User: The target is nucleolar protein 8: MKVNRETKRLYVGGLSQDISVADLQNQFSRFGEVSDVEIITRKDDQGNPQKVFAYINISVAEADLKKCMSVLNKTKWKGGTLQIQLAKESFLHRRIWIIKT

The starting antibody, numbered sequentially along each chain, is: VH: DVQLQESGPSLVKPSQTLSLTCSVTGDSIKNMKLSWIRKFPGNRLEYMGYVLYKDYTNYNPSLKSRISITRDTSKNQYYLDLNSVTTEDTATYYCANGRNYYWGQGTLVTVSA VL: DIVLTQSPATLSVTPGNSVSLSCRASQSVEIFLHWYQQKSHESPRLLIKYADLRMSGIPSRFRGRGRGTRFRLSINSVETEDFGMYFCQQTDDNPSTFGGGTKLEIK

Structure prediction before any mutation:
């Protein structure tokens, strides 16, 4: 019986300044096929890094996503506390567009 | 469904490079986790490493100085190169993907003078 | 490296009886412990991932449990097609490692 996989866009917050694309790829590839990893650094008024988060695409079955959330969400990882949630397409496009412009 | 097939030489001389190809059909490898795993005589399995989207790699530290895993998405193939082989590298080599959900049939590589 | 110790090495069973296979990790691997079956002249087949999640198409007589360092694979009412090698694998830490296997054979 074939397992249904769907591509989800995840918001991944609570990241340290040192997080790499490879770190995110390695961590989330344990649950599904990861692509389109984008790390975003929000800066304060003085241009210092204040908040690091990421968006990732993951092709994943619902059961695997539940395991991902139960194990990773709100846990400490590489100096930060992960916050993982589904991202809406419109929210993601607005966020990326604002940062790039 | 996805199918994987290993190909390459079955006999390699010591000190040479073992080079294998995994050909994938049924889906694009672009976003797949693409692994190599080997089974030694005596049924011991060793995870060698993988390549991910944008060619990010993760190698078994015991092999890191000798191993290279690469891919060609236009051919839907990925590759193992293991340098400076010895008789201890004699094993059945498997390609696998999707967190090891799809496996090739395996290919025996013998390292002998 | 995380060492996975599988026991017993060989398990002889009469079809219809139930068995339990053990995998013990040298340190916690949380839920990142997976079970494979490998029959002679075949590639490994993933049975269970994340300790307890049965893969599509795997009969319900296969059941995994465990978290941390101690894991078990149960097979209720063993059938003749179940005989072969069983391996556990951890994917919590690099490098990923496998157990030495349990051979399930007919009594």
């Amino acid at each position: 019986m074939k397992v249904n996989r769907e591509t989800k866009r995840l918001y991944v917050g609570g990241l340290s300044q040192d997080i790499s694309v490879a770190d995110l790829q390695n961590q989330f590839s344990r649950f599904g096929e990861v692509s389109d990893v984008e790390i975003i650094t929000r800066k304060d008024d003085q241009g210092n890094p204040q908040k690091v988060f990421a968006y990732i695409n993951i092709s994943v079955a619902e059961a695997d996503l539940k395991k991902c959330m139960s194990v990773l969400n709100k846990t400490k990882w590489k100096g930060g506390t992960l916050q993982i949630q589904l991202a809406k397409e419109s929210f993601l496009h607005r966020r990326i567009w604002i940062i790039k412009t | 469904d996805v199918q994987l097939q290993e190909s390459g030489p079955s006999l390699v001389k010591p000190s040479q490079t073992l080079s294998l190809t995994c050909s994938v059909t049924g889906d694009s490898i672009k976003n797949m986790k693409l692994s190599w795993i080997r089974k030694f005589p005596g049924n011991r399995l060793e995870y060698m490493g993988y390549v991910l989207y944008k060619d990010y790699t993760n190698y078994n530290p015991s092999l890191k100085s000798r191993i290279s895993i690469t891919r060609d998405t236009s051919k839907n193939q990925y590759y193992l190169d293991l340098n400076s082989v010895t008789t201890e590298d004699t094993a059945t080599y498997y390609c696998a993907n999707g967190r090891n959900y799809y496996w090739g049939q395996g290919t025996l590589v013998t390292v002998s003078a | 490296d995380i060492v996975l110790t599988q026991s017993p090495a060989t398990l002889s069973v009469t079809p219809g009886n139930s068995v339990s296979l053990s995998c013990r990790a040298s340190q916690s691997v949380e839920i990142f412990l997976h079970w494979y079956q490998q029959k002679s002249h075949e590639s490994p087949r993933l049975l269970i991932k994340y300790a307890d999640l049965r893969m599509s198409g795997i009969p319900s007589r296969f059941r995994g449990r465990g978290r941390g360092t101690r894991f078990r694979l149960s097979i209720n009412s063993v059938e003749t097609e179940d005989f072969g090698m069983y391996f556990c694998q951890q994917t919590d830490d690099n490098p990923s490692t496998f157990g030495g296997g349990t051979k399930l054979e007919i009594k």

Advisor: All structures and binding effects here come from prediction, not from laboratory measurement.

User: Heavy-chain Tyr50, in CDR-H2, hydrogen-bonds to target Asn26. Does Tyr50Trp favour binding or disfavour it?

Advisor: It strongly disfavours predicted binding, leaving no reliable pose. Tryptophan is bulkier and lacks the hydroxyl, so it probably cannot make the same bond.

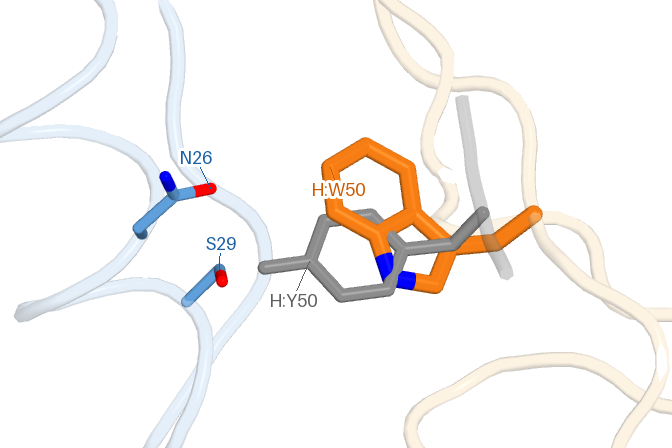
Heavy-chain Tyr50Trp near target Asn26 and Ser29, with the old side chain gray, the new one orange and target residues blue. Throughout, dashed lines are the polar contacts of just the one model drawn; the discussion ignores those that don't recur across predictions.

User: Heavy-chain Leu52 rests against the target's helical Gln25 and Ser29. How does Leu52Ile rank against the best design so far?

Advisor: Far lower in predicted binding, and its placement is uncertain. Isoleucine branches closer to the backbone, which may crowd the loop.

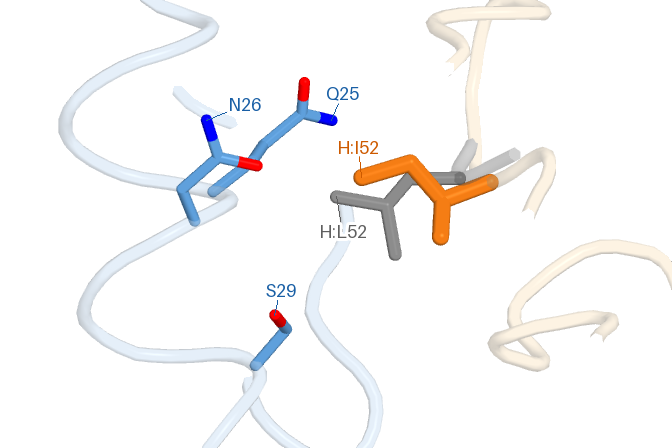
Heavy-chain Leu52Ile near target Gln25, Asn26 and Ser29.

User: Light-chain Tyr50, in CDR-L2, hydrogen-bonds to target Arg30's backbone and contacts Phe31, Asp64 and Lys67. Is binding diminished by Tyr50Asp?

Advisor: Yes, predicted binding falls sharply, with no dependable pose. Aspartate probably lacks the reach and surface to replace the ring, and Asp64 may repel it.

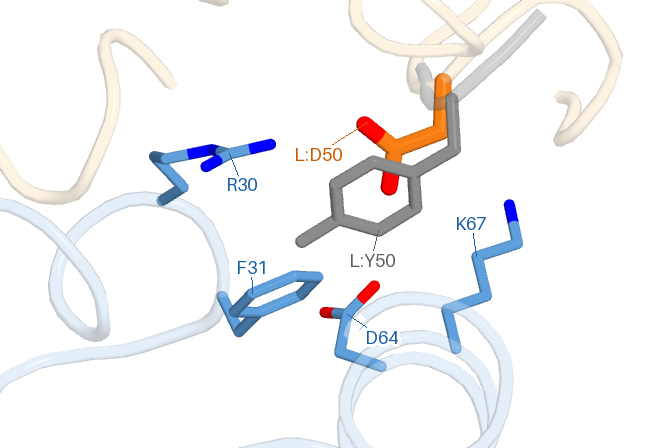
Light-chain Tyr50Asp near target Arg30, Phe31, Asp64 and Lys67.

User: Light-chain Phe32, in CDR-L1, touches target Arg30, Phe31 and Val71. Is binding impaired by Phe32Lys together with light-chain Tyr50Leu?

Advisor: Yes, severely, in the prediction, and no clear pose emerges. Both rings beside target Phe31 disappear together, so neither mutation can be singled out.

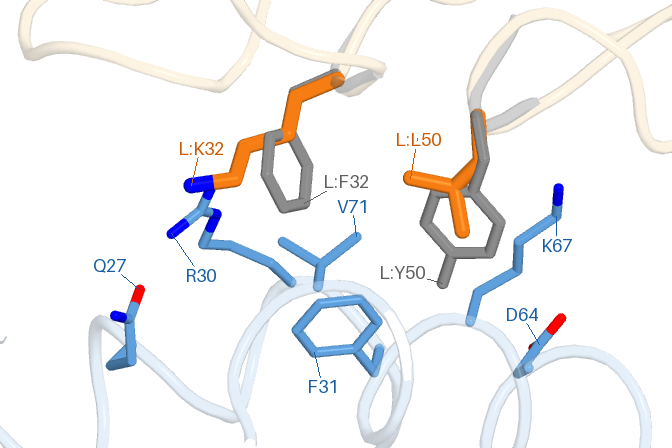
Light-chain Phe32Lys and Tyr50Leu, overlaid on the earlier pose, near target Arg30, Phe31, Asp64, Lys67 and Val71.

User: Where does light-chain Phe32Glu alone stand against the best design so far?

Advisor: Far behind in predicted binding, without a trustworthy pose. Although target Arg30 is close, a charge probably suits the nonpolar Phe31 and Val71 poorly.

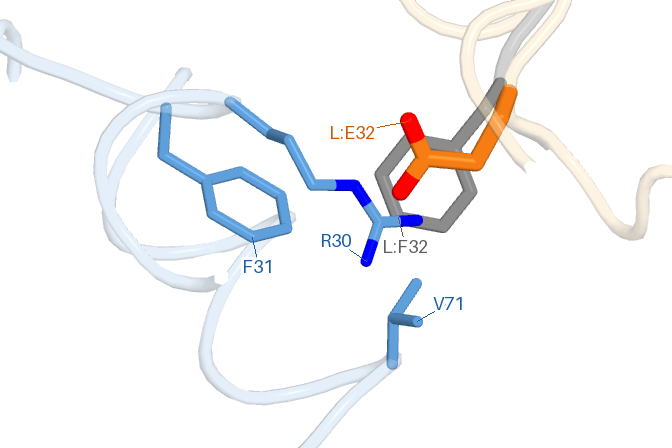
Light-chain Phe32Glu, overlaid on the earlier pose, near target Arg30, Phe31 and Val71.

User: Light-chain Tyr50 touches both Asp64 and Lys67 on the target. Does Tyr50Arg favour binding or disfavour it?

Advisor: It heavily disfavours modelled binding, and the pose is unresolved. With either charge faring badly, the site seems to need tyrosine's ring and hydroxyl.

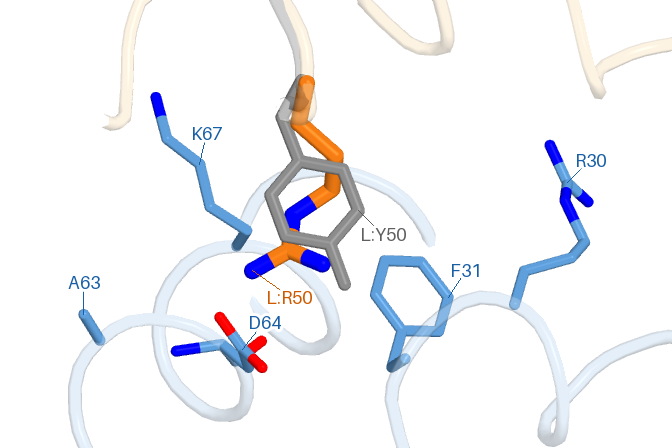
Light-chain Tyr50Arg, overlaid on the earlier pose, near target Arg30, Phe31, Asp64 and Lys67.

User: Heavy-chain Tyr53 lies against target Ser35 and Asp36, and its backbone hydrogen-bonds to Gln25. Which binds more strongly, Tyr53Ser or the best design so far?

Advisor: The best design so far, by a wide predicted margin. The mutant has no convincing pose. Serine could keep the backbone bond, so the lost ring is the likelier cause.

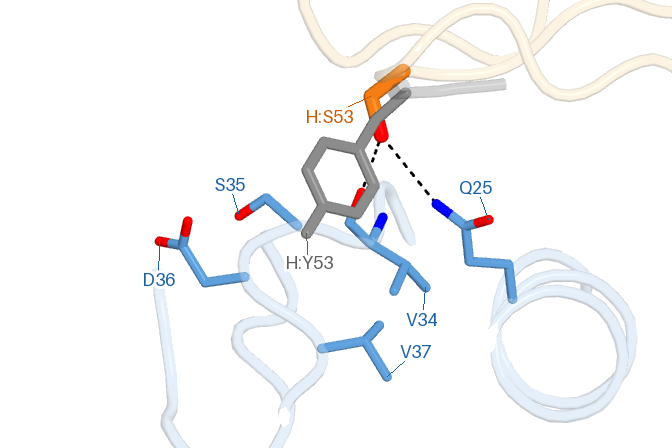
Heavy-chain Tyr53Ser near target Gln25, Ser35 and Asp36.

User: Heavy-chain Asn58 only grazes target Asn26. Is binding diminished by Asn58Trp?

Advisor: Yes, greatly, according to the prediction, which cannot place this mutant reliably. There may be no room for so large a ring.

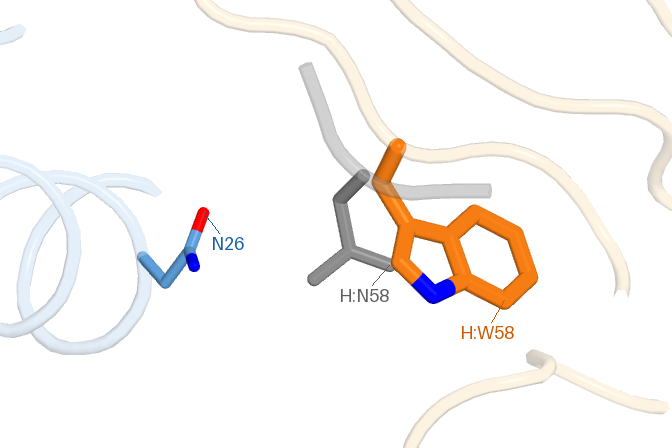
Heavy-chain Asn58Trp near target Asn26.

User: Is binding impaired by Phe32Leu, at the light-chain position facing target Arg30, Phe31 and Val71?

Advisor: Not at all; predicted binding is enhanced, and this becomes the best design so far. Leucine keeps Arg30 and Phe31 but gives up Val71. Light-chain Asp92 gains a backbone hydrogen bond to Arg30, while heavy-chain Tyr53 loses contact with Asp36. A smaller, still nonpolar side chain may let the light chain settle better.

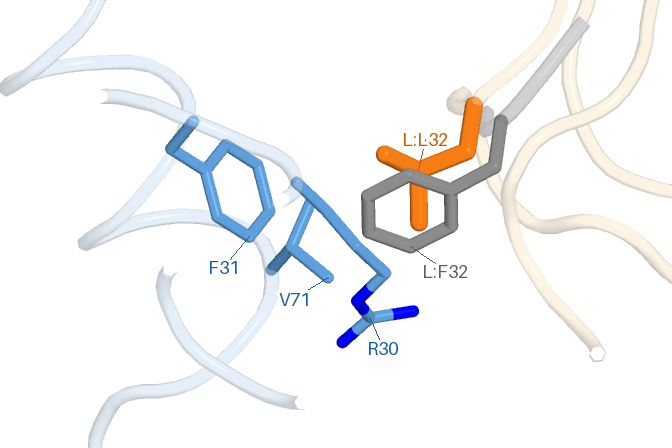
Light-chain Phe32Leu near target Arg30, Phe31 and Val71.

User: Heavy-chain Arg99, in CDR-H3, now contacts target Arg30 and Phe31, hydrogen-bonds to Phe31's backbone and forms salt bridges with Glu33 and Asp64. Where does Arg99Leu stand, combined with heavy-chain Leu52Met beside target Gln25 and Ser29?

Advisor: Ahead in predicted binding, so both mutations carry forward. Met52 adds contact with Asn26, while Leu99 only brushes Arg30. Elsewhere in the heavy chain, Lys33 and Tyr101 gain hydrogen bonds to target Ser29 and Asp64 respectively, and Tyr53 regains Asp36. These may offset the lost salt bridges, but this mutant cannot separate the two mutations.

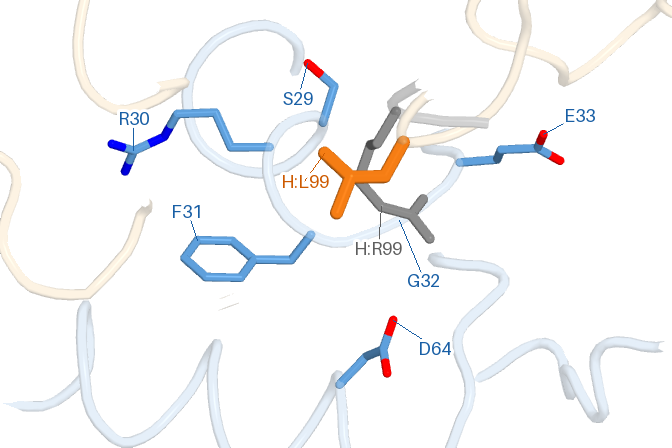
Heavy-chain Arg99Leu near target Arg30, Phe31, Glu33 and Asp64.

User: Light-chain Tyr50 keeps its contacts and now also hydrogen-bonds to target Phe31's backbone. Does Tyr50Asp favour binding or disfavour it here?

Advisor: It strongly disfavours predicted binding, again with no settled pose. The gains elsewhere apparently cannot replace this tyrosine.

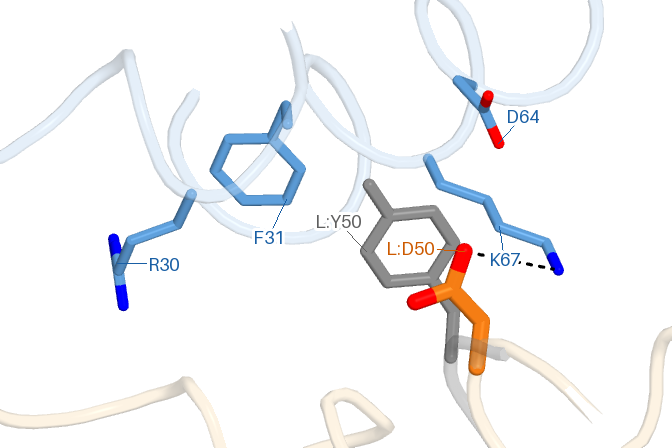
Light-chain Tyr50Asp near target Arg30, Phe31, Asp64 and Lys67.

User: Heavy-chain Tyr56 touches target Ala22, while heavy-chain Tyr101 lies against Arg5 and hydrogen-bonds to Asp64. How does Tyr56Leu with Tyr101Glu rank against the best design so far?

Advisor: The mutant is predicted to bind more strongly, and both mutations stay. Leu56 contacts Ala22 and Gln25, and Glu101 forms a salt bridge with Arg5, though it sits near the like-charged Asp64. Either the packing or the charge pairing could explain the gain.

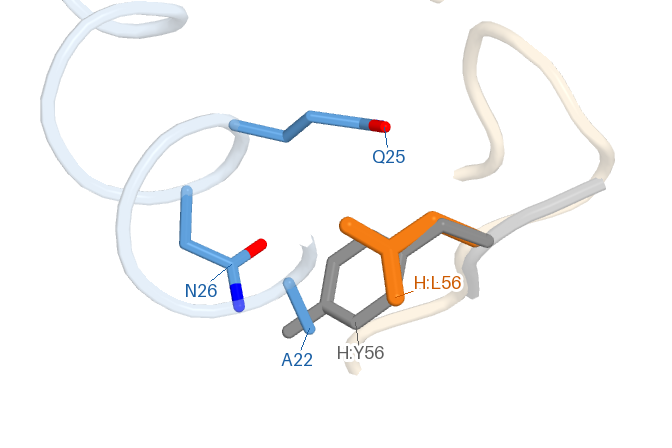
Heavy-chain Tyr56Leu near target Ala22, Gln25 and Asn26.

User: Light-chain Asp52 forms a salt bridge with target Lys67, and heavy-chain Asn58 skims Asn26. Is binding diminished by Asp52Trp with Asn58Leu?

Advisor: Yes, predicted binding drops steeply. Each new residue makes only marginal contact with the old partner. The lost salt bridge is a plausible cause, but Asn58Leu may contribute.

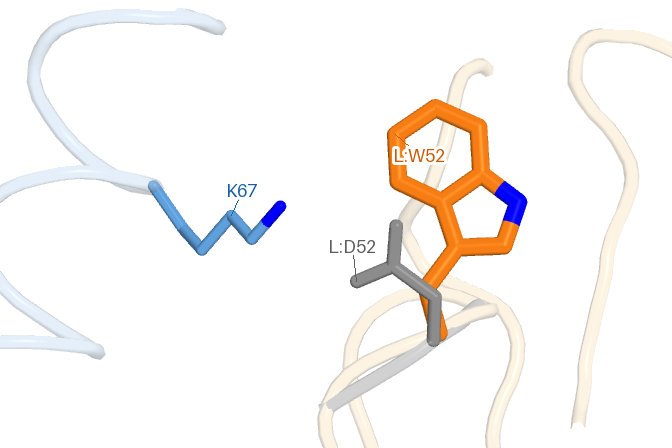
Light-chain Asp52Trp near target Lys67.

User: Heavy-chain Asn97 and light-chain Glu30 lightly touch target Arg5 and Val71 respectively. Is binding impaired by Asn97Ala with Glu30Asp?

Advisor: Yes, it is predicted to be badly impaired. Ala97 has no stable target contact, and Asp30 still grazes Val71. Heavy-chain Lys33 loses its hydrogen bond to Ser29, while Glu101 no longer sits close to Asp64. These small changes do not readily explain so large a drop.

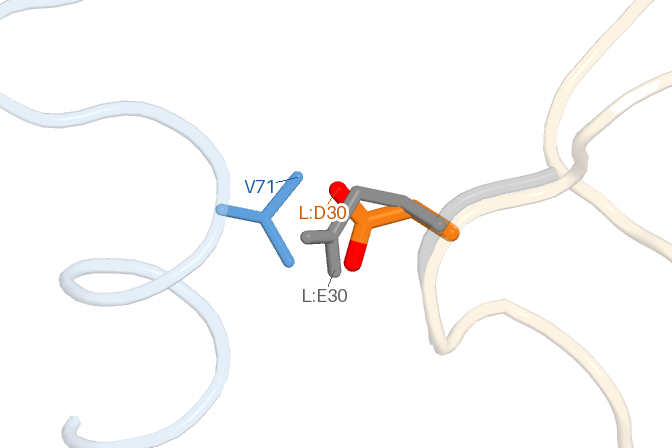
Light-chain Glu30Asp near target Val71.

User: Heavy-chain Met52 contacts target Gln25, Asn26 and Ser29. Where does Met52Leu stand against the best design so far?

Advisor: About level in predicted binding, so methionine stays. Leucine loses Asn26, heavy-chain Asn31 loses Ser35, and Lys33 loses its bond to Ser29, at little apparent cost. This suggests Arg99Leu drove the earlier paired gain, although the background has since changed.

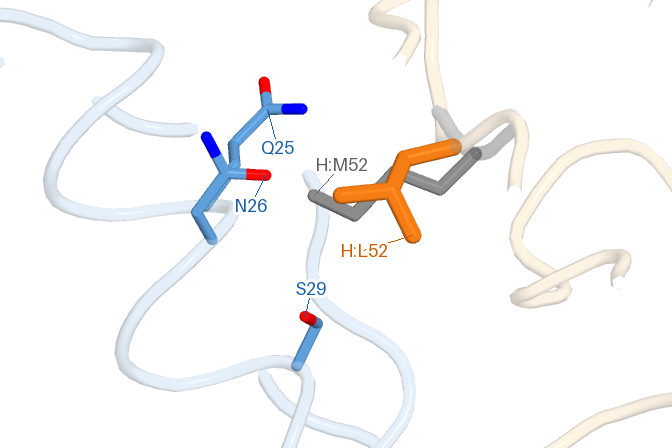
Heavy-chain Met52Leu near target Gln25, Asn26 and Ser29.

User: Heavy-chain Tyr50 bonds to target Asn26, and light-chain Tyr50 to Arg30's backbone, beside Phe31, Asp64 and Lys67. Does heavy-chain Tyr50Gln with light-chain Tyr50Glu favour binding or disfavour it?

Advisor: The pair greatly disfavours predicted binding and yields no credible pose. Their effects cannot be separated, but flexible polar side chains probably substitute poorly for these rings.

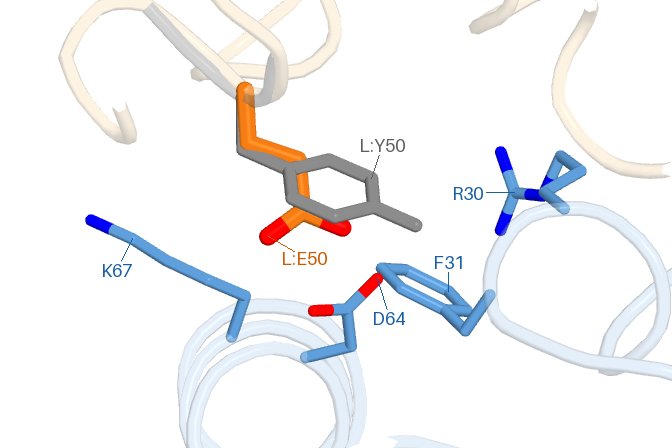
Light-chain Tyr50Glu, overlaid on the earlier pose, near target Arg30, Phe31, Asp64 and Lys67.

User: Which design is best overall?

Advisor: The one with light-chain Phe32Leu and heavy-chain Leu52Met, Tyr56Leu, Arg99Leu and Tyr101Glu. It is predicted to bind far better than the start, with a confidently modelled interface in which Leu99 now lies against target Arg5 and Phe31.

Its sequence is: VH: DVQLQESGPSLVKPSQTLSLTCSVTGDSIKNMKLSWIRKFPGNRLEYMGYVMYKDLTNYNPSLKSRISITRDTSKNQYYLDLNSVTTEDTATYYCANGLNEYWGQGTLVTVSA VL: DIVLTQSPATLSVTPGNSVSLSCRASQSVEILLHWYQQKSHESPRLLIKYADLRMSGIPSRFRGRGRGTRFRLSINSVETEDFGMYFCQQTDDNPSTFGGGTKLEIK

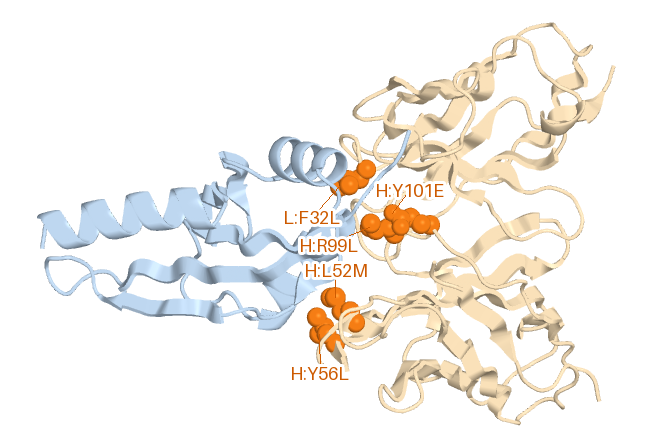
The final complex, with the target pale blue, the binder pale orange and side chains that differ from the start as orange spheres.

User: What does this target want from a binder?

Advisor: The predictions favour keeping three tyrosines: light-chain Tyr50 against target Arg30, Phe31, Asp64 and Lys67, heavy-chain Tyr50 bonded to Asn26, and heavy-chain Tyr53 along Val34 to Asp36.

Around them, they favour medium-sized nonpolar side chains: leucine at light-chain 32 beside target Phe31, and methionine or leucine at heavy-chain 52 against Gln25 and Ser29. Leucines at heavy-chain 56 and 99 also fit, though each arrived with another mutation.

The favoured design pairs light-chain Asp92, Asp52 and Lys49 with target Arg30, Lys67 and Asp64 respectively, and heavy-chain Glu101 with Arg5, although none of these salt bridges is tested alone.

The predictions argue against charge at light-chain 32 or 50, isoleucine at heavy-chain 52 and tryptophan at heavy-chain 50 or 58. They also favour caution with residues that scarcely touch the target, since changing those can be costly too.